Engineer: What surface does this minibinder cover on the ATP synthase epsilon chain from Bacillota?

The target sequence is: MAESTQSLEVVTPQRKVFRDDVEFVIVPGAEGELGFLPRHTALVSNLKFGEIRVVHEGKKYKGFLAGGFVEVRDSRVTIFTRAAERSEEIDRARAEAARERAEKRLAARTPDIDIARAEFALKRALTRLKISENIK

The starting binder, 79 residues long, is: DMAGMTPESKERERLRMLRELRATYKLLEEILAKATDPDLIRTIRFMLRLFARQIANVSAGNTEYTREEDDRAERDQDQ

Computed backbone of the complex, before any changes:
């Protein structure tokens, strides 16, 4: 029934990645996974890079979040993150290419390499690959 | 990409994006005002900077998703 749902929004500066009513949300909280059901008490918490899991119309969905934070209030869950993708949007071939590119840049030690940017790209690629493997 | 959109539809979308971005920025400020955890405050302030940058970018007429372009430009520097 519709009364067993809460609003979920996943927002990045570039776009709203998800906006729908869902039954259950699990997010990668900084101190461990956090799960939200409708009428959860108010909460604001940091997020890690990791997997978001959502139950929508009885089906389970997975996605990636690149950190940020979550606000919960009034049966609304709003996630603010640098980047987010649904598992079906993850292209494994592109993620593997991004991993290889980042690893080559880190290994090459060229003078113009921004190490922090290359490490971020590597972490993003590895997380995407992990999430796509977990689809099975 | 906005293939198939008229110039008028692109401008409507730009104005819509700005309205939503500004609403989100205001919401972030409200959340920040209530925050007490230093790590959370740092994260919210970081998000405010990202959204402010995007508001400025869209206000200047740039509505393209630039993350892939940043990755491409960085890749080109690696030669």
């Amino acid at each position: 029934m519709a009364e067993s749902t809460q609003s979920l929004e996943v927002v990045t500066p570039q776009r709203k990645v998800f906006r729908d009513d869902v039954e259950f949300v699990i997010v990668p909280g900084a101190e461990g996974e956090l799960g939200f059901l409708p009428r959860h008490t108010a909460l604001v918490s940091n997020l890690k890079f990791g997997e978001i899991r959502v139950v929508h119309e009885g089906k389970k969905y997975k996605g990636f979040l690149a950190g940020g934070f979550v606000e919960v209030r009034d049966s609304r869950v709003t996630i603010f993150t640098r980047a987010a993708e649904r598992s079906e949007e993850i292209d494994r071939a592109r993620a593997e290419a991004a991993r290889e590119r980042a690893e080559k840049r880190l290994a090459a030690r060229t003078p113009d390499i921004d190490i922090a940017r290359a490490e971020f790209a590597l972490k993003r690629a590895l997380t995407r690959l992990k999430i796509s493997e977990n689809i099975k | 990409d906005m293939a198939g959109m008229t110039p008028e539809s692109k401008e409507r979308e730009r104005l819509r994006m700005l309205r939503e971005l500004r609403a989100t920025y205001k919401l972030l400020e409200e959340i920040l005002a209530k925050a007490t955890d230093p790590d959370l405050i740092r994260t919210i302030r970081f998000m405010l900077r990202l959204f402010a940058r995007q508001i400025a970018n869209v206000s200047a007429g740039n509505t393209e998703y630039t993350r892939e372009e940043d990755d491409r430009a960085e890749r080109d520097q690696d030669q």

Analyst: It covers a patch of strands around the target's Phe69 and Phe80, along with loop residues such as Pro13 and Arg82. Binder helices 1 and 2 lay mostly hydrophobic side chains across it, while helix 3 is rich in charged residues. All structures and binding effects here are inferred by computation, not observed. Each variant is compared with the baseline, the best design so far.

Engineer: What happens with Ile44Thr and Glu74Ile together in the binder?

Analyst: The modelled interface deteriorates sharply. In the baseline, Ile44 on helix 2 rests against the target's Phe69, and Glu74 on helix 3 grazes the target's Arg117. The variant cannot be placed reliably. A smaller, polar threonine may cover the aromatic ring poorly, but the effects of the two changes cannot be separated.

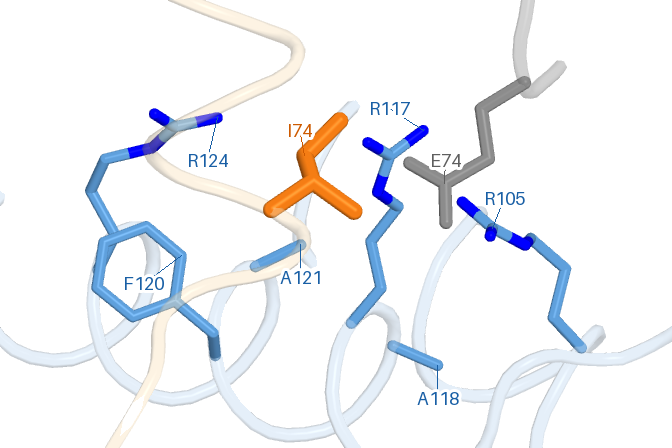
Glu74Ile is shown with the variant laid onto the baseline pose, the old side chain gray, the new one orange, and target residues, including Arg117, Phe120 and Arg124, blue. These views use one predicted model apiece and draw its polar contacts as dashes; some don't hold up in repeat predictions, and the text doesn't count them.

Engineer: And Asp39Glu, on helix 2?

Analyst: It is predicted to be harmless, with no gain, so the baseline stays. Either acid only brushes the target's Asn46, which suggests that a little extra length matters little at this edge.

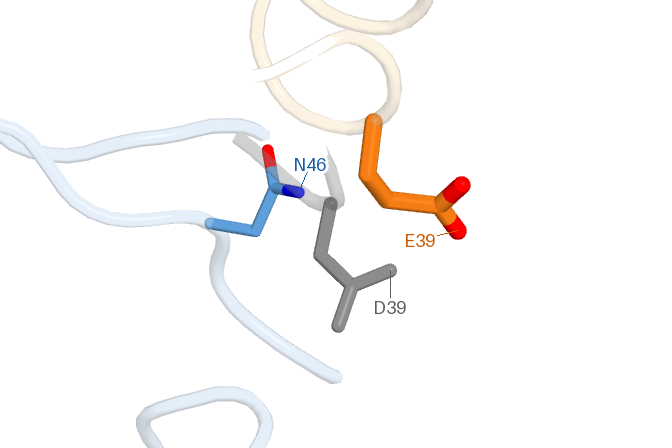
Asp39Glu is shown beside the target's Asn46.

Engineer: What about reversing a charge with Glu74Lys?

Analyst: That is expected to hurt. The binder adopts a different pose, with the lysine against the target's Leu43 and Val44, whereas the glutamate lies near Arg117. A positive charge may be unwelcome in that arginine-rich part of the target.

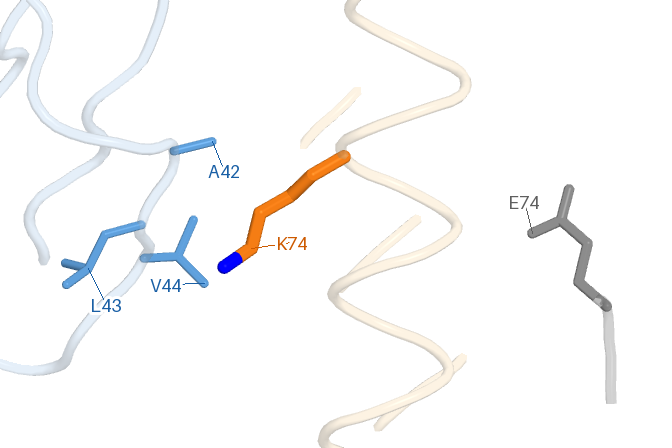
Glu74Lys is shown near the target's Ala42, Leu43 and Val44, with the old binder laid onto the new pose.

Engineer: How does Leu40Phe on helix 2 fare?

Analyst: It is predicted to be very harmful. Leucine fits against the target's Val44 and Phe69, and with phenylalanine no dependable pose emerges. Both side chains are hydrophobic, so the likely problem is the size and rigidity of the ring.

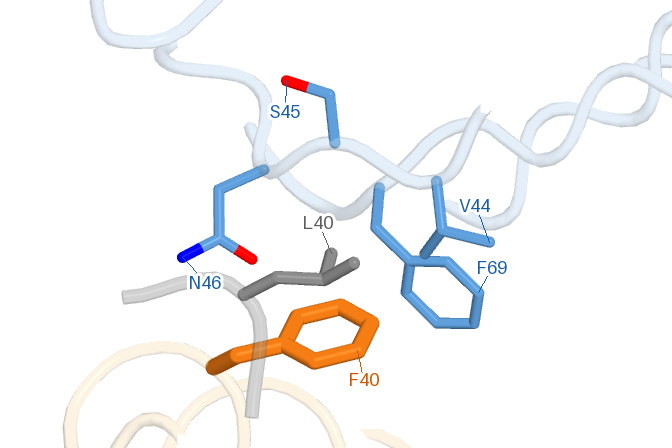
Leu40Phe is shown with the target's Val44, Asn46 and Phe69.

Engineer: Suppose helix 3 takes Asp71Leu and Asp78Thr.

Analyst: The modelled interface deteriorates, and the pose shifts. Asp71 has a glancing contact with the target's Arg124, while Asp78 and both replacements have no stable partner. Removing two acids may weaken attraction to the target's arginines, though neither change is isolated.

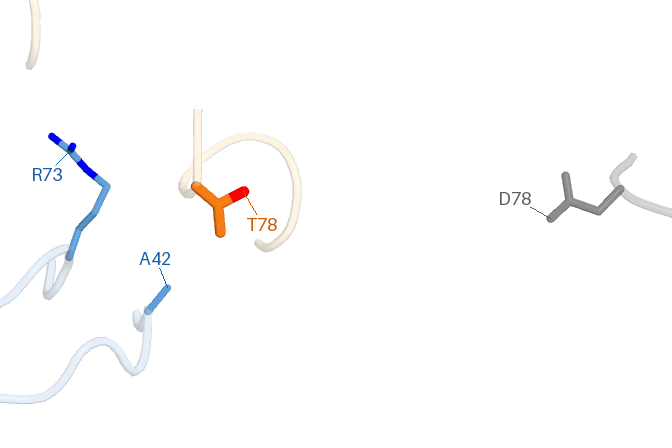
Asp78Thr is shown with the target's Ala42 and Arg73, the old binder overlaid on the new pose.

Engineer: What does Gln54Arg do on helix 2?

Analyst: It is expected neither to help nor to hurt, and is not kept. Both side chains lie against the target's Pro13, probably through their carbon stems, which would make the tip less important.

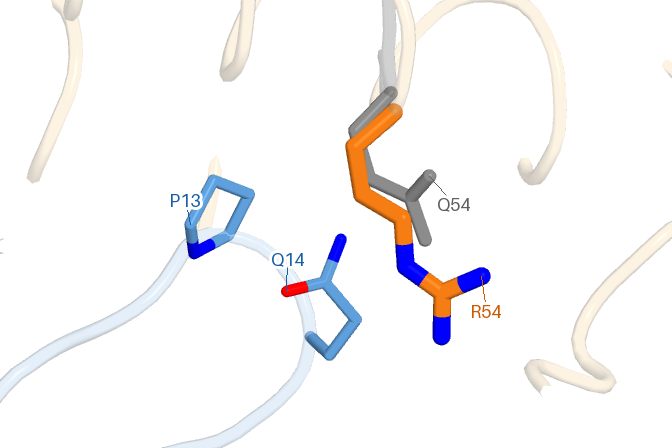
Gln54Arg is shown by the target's Pro13 and Gln14, with the old binder laid onto the new pose.

Engineer: And Leu21Met, on helix 1?

Analyst: The change is predicted to be harmful. Leu21 touches the target's Pro13, and the methionine variant has no trustworthy placement. Branched leucine may hold its shape against the proline ring better than flexible methionine does.

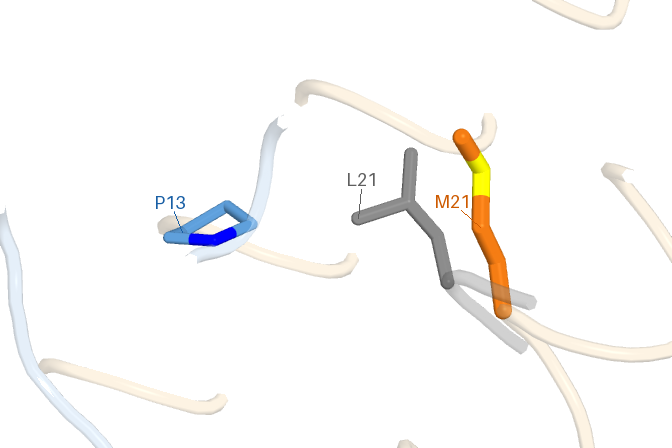
Leu21Met is shown next to the target's Pro13.

Engineer: What follows from Phe51Ala on helix 2?

Analyst: The modelled interface deteriorates severely. Phe51 spans the target's Val11, Thr12 and Pro13, and without it the binder's position becomes uncertain. Alanine's methyl group presumably leaves most of that stretch uncovered.

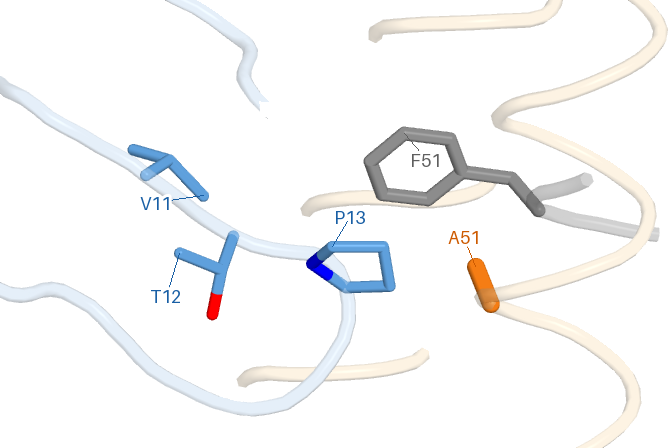
Phe51Ala is shown with the target's Val11, Thr12 and Pro13.

Engineer: How about Asp78Glu, near the end of helix 3?

Analyst: It is predicted to be neutral. The aspartate has no lasting contact, while the longer glutamate reaches a salt bridge with the target's Arg124. Exposed ion pairs compete with water, which may explain the lack of benefit. The starting design remains the baseline.

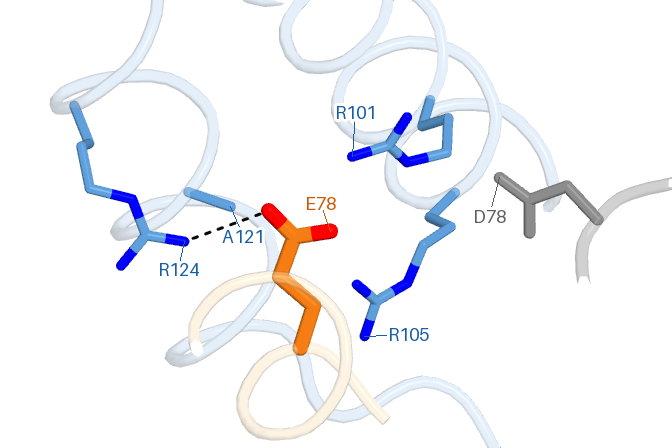
Asp78Glu is shown near the target's Arg101, Arg105 and Arg124, the old binder overlaid on the new pose.

Engineer: What if Leu40Phe is paired with Asp78Ser?

Analyst: The pair is expected to hurt badly. Leu40's fit against the target's Val44 and Phe69 gives way to an unresolved pose. Asp78 has no stable contact to lose, and Leu40Phe alone does similar damage, so the ring is probably explanation enough.

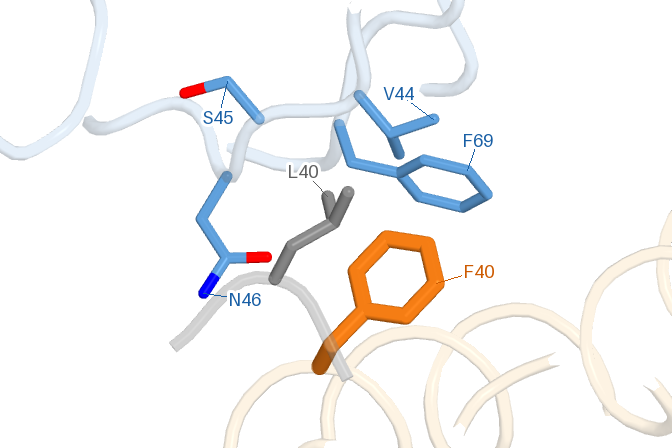
Leu40Phe in this pair is shown with the target's Val44, Asn46 and Phe69.

Engineer: And Phe51Arg with Arg75Trp?

Analyst: Together they are predicted to be very harmful, and no reliable pose is found. Replacing Arg75 on helix 3 removes a positive charge near the target's Arg101, but Phe51Arg puts one where a ring covers the target's Val11, Thr12 and Pro13. The alanine result makes position 51 the suspect, without clearing the tryptophan.

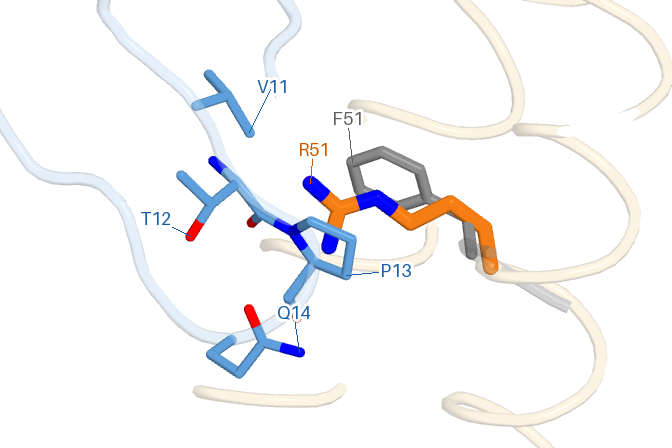
Phe51Arg is shown by the target's Val11 through Gln14, with the variant laid onto the baseline pose.

Engineer: What does Leu28Phe do on helix 1?

Analyst: The modelled interface improves greatly, and this variant becomes the baseline. Phe28 meets the same target residues as leucine, Phe69 and Phe80, while the binder's Ile31 loses touch with the target's Glu71 and Phe80. In this sequence, the broader ring may fill the space against the aromatic pair more fully.

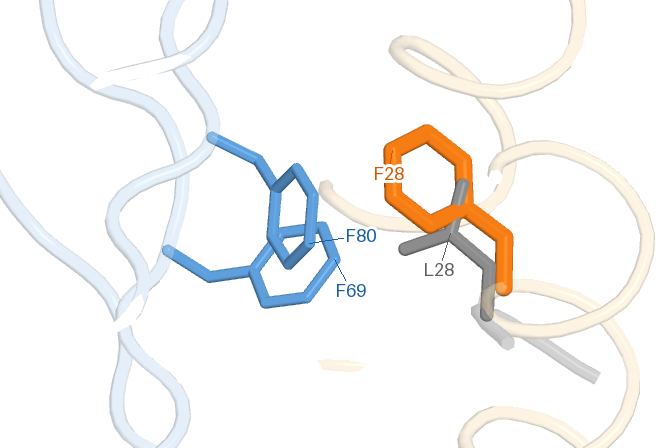
Leu28Phe is shown with the target's Phe69 and Phe80.

Engineer: How do Leu27Arg and Met47Leu fare on top of that?

Analyst: They are expected to help, and both enter the baseline. On helix 1, position 27 trades packing against the target's Phe80 for a salt bridge with its Glu71, despite the like charge of its Arg73 nearby. On helix 2, Leu47 keeps methionine's contacts with the target's Phe69, Phe80 and Thr81 and adds Arg82.

Elsewhere, the binder's Asp70 and Ala73 also engage Arg82, while its Asp39 and Leu40 let go of the target's Asn46. The new charge pairing, the altered packing or both could be responsible.

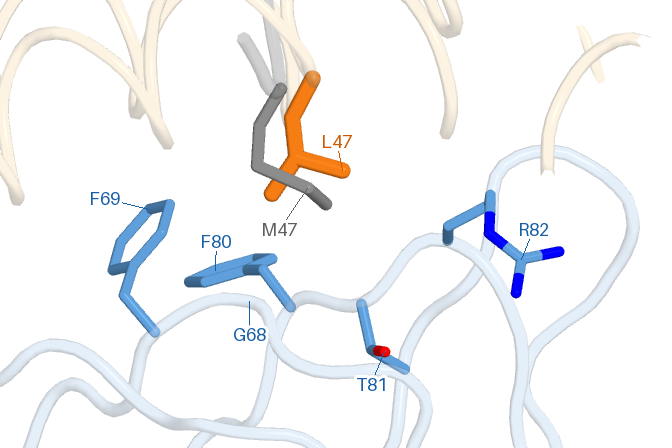
Met47Leu is shown among the target's Phe69, Phe80, Thr81 and Arg82.

Engineer: What if Phe28Leu now restores the leucine?

Analyst: That is predicted to be harmless, though with no gain Phe28 stays. Leucine still meets the target's Phe69 and Phe80, and the binder's Ile31 regains the target's Glu71 and Phe80 while losing Val44. The ring's advantage apparently depends on its neighbors, and fades with Arg27 and Leu47 present.

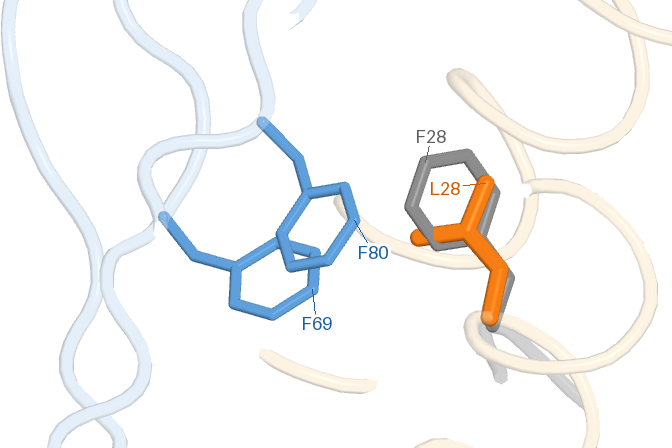
Phe28Leu is shown against the target's Phe69 and Phe80.

Engineer: And Leu47Glu?

Analyst: The modelled interface deteriorates. Glutamate keeps the target's Phe69 and Thr81 and adds Gly68, but loses Phe80 and Arg82. The binder's Ile31 and Leu40 also come away from Phe69. Placing a charge in this hydrophobic center is probably costly, because it must shed water.

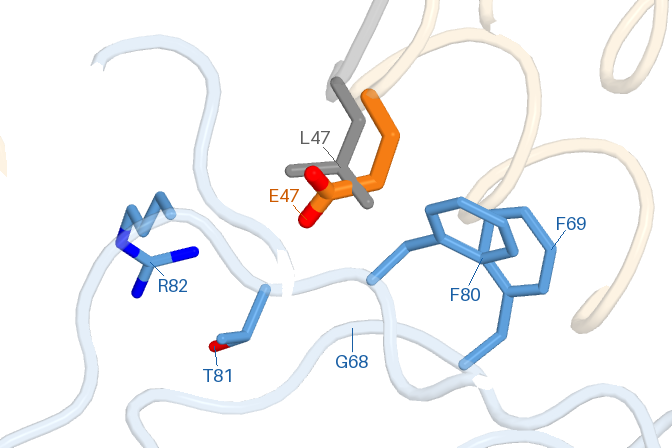
Leu47Glu is shown with the target's Gly68, Phe69, Phe80, Thr81 and Arg82.

Engineer: What comes of Thr43Tyr on helix 2?

Analyst: It is expected to hurt. Threonine hydrogen-bonds to the target's Asn46 and sits against Gly68. Tyrosine instead bonds to the target's backbone at Ala66 and Gly68 and lies over Gly67 and Gly68. Meanwhile, the binder's Ile31 and Phe51 lose the target's Val44 and Val11, respectively. The bulky ring may gain its bonds at the expense of packing elsewhere.

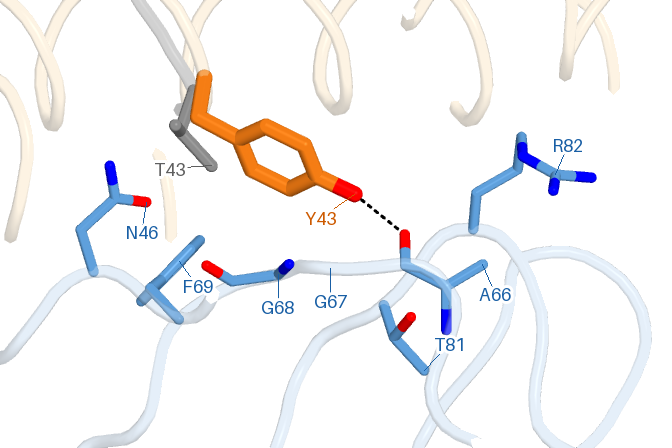
Thr43Tyr is shown near the target's Asn46, Ala66, Gly67 and Gly68.

Engineer: How about Asp76Glu on helix 3?

Analyst: It is predicted to be helpful and joins the baseline. Neither acid holds a contact with the target, although the binder's Leu50 and Tyr65 both gain contact with the target's Pro13. The effect may be indirect, and the contacts do not show how it arises.

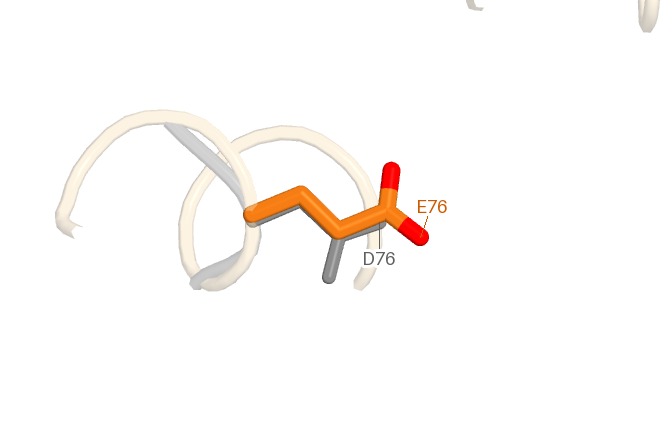
Asp76Glu is shown with no target residue close enough to draw.

Engineer: And Asp70Gln, on the same helix?

Analyst: The modelled interface deteriorates. Asp70 forms salt bridges with the target's Arg82 and Arg94, whereas glutamine makes a hydrogen bond to its Glu85. The binder's Leu50 and Tyr65 also lose the target's Pro13, and Ala73 loses Arg82. The negative charge probably helps seat helix 3 against the arginines.

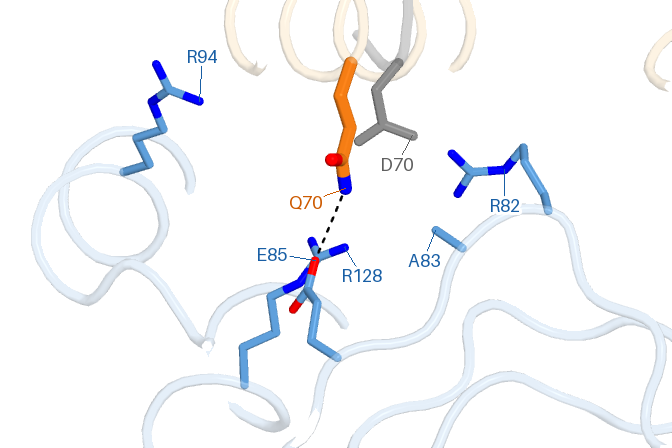
Asp70Gln is shown with the target's Arg82, Glu85 and Arg94.

Engineer: What about Phe28Leu together with Arg67Lys?

Analyst: The modelled interface holds about level, so neither is kept. Leu28 again covers the target's Phe69 and Phe80. On helix 3, lysine preserves arginine's salt bridge with the target's Asp91 and its packing against Arg94, without the close approach of like charges. Both replacements seem able to do much the same job as the residues they replace.

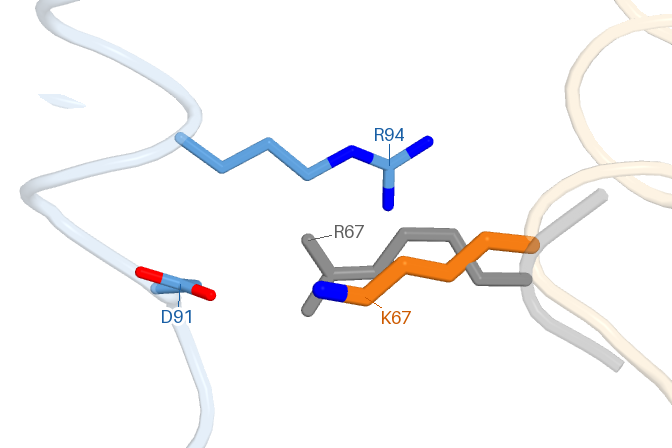
Arg67Lys is shown beside the target's Asp91 and Arg94.

Engineer: Which design is best overall?

Analyst: The one carrying Leu27Arg, Leu28Phe, Met47Leu and Asp76Glu. Its modelled interface is greatly improved over the start and is predicted with confidence.

Its sequence is: DMAGMTPESKERERLRMLRELRATYKRFEEILAKATDPDLIRTIRFLLRLFARQIANVSAGNTEYTREEDDRAEREQDQ

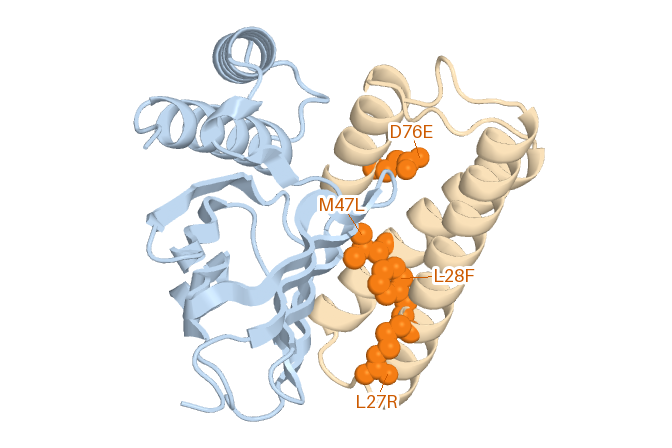
The whole final complex is shown with the target pale blue, the binder pale orange, and the side chains that differ from the start as orange spheres.

Engineer: So what does this target want from a binder?

Analyst: The predictions favor a closely fitted hydrophobic face over the target's Phe69 and Phe80, supplied by binder positions 28, 31, 40, 44 and 47. Leucine suits 40 and 47, and both isoleucines remain at 31 and 44. Position 28 takes phenylalanine, or leucine once Arg27 and Leu47 are present. Around the target's Pro13, they favor the large ring of the binder's Phe51, with leucine at 21.

Polar partners surround that face. The binder's small Thr43 bonds to the target's Asn46, and its Arg27 pairs with Glu71. On helix 3, the predictions favor acids at 70 and 74, facing the target's Arg82, Arg94, Arg124 and Arg128, and glutamate at 76 for unclear reasons. Binder positions 39, 54, 67 and 78 tolerate the similar polar replacements described.

They argue against a charge at 47, loss of the ring at 51, aromatic bulk at 40 or 43, and stripping acids from helix 3. An added hydrogen bond or salt bridge is not by itself expected to help, particularly if the surrounding packing suffers.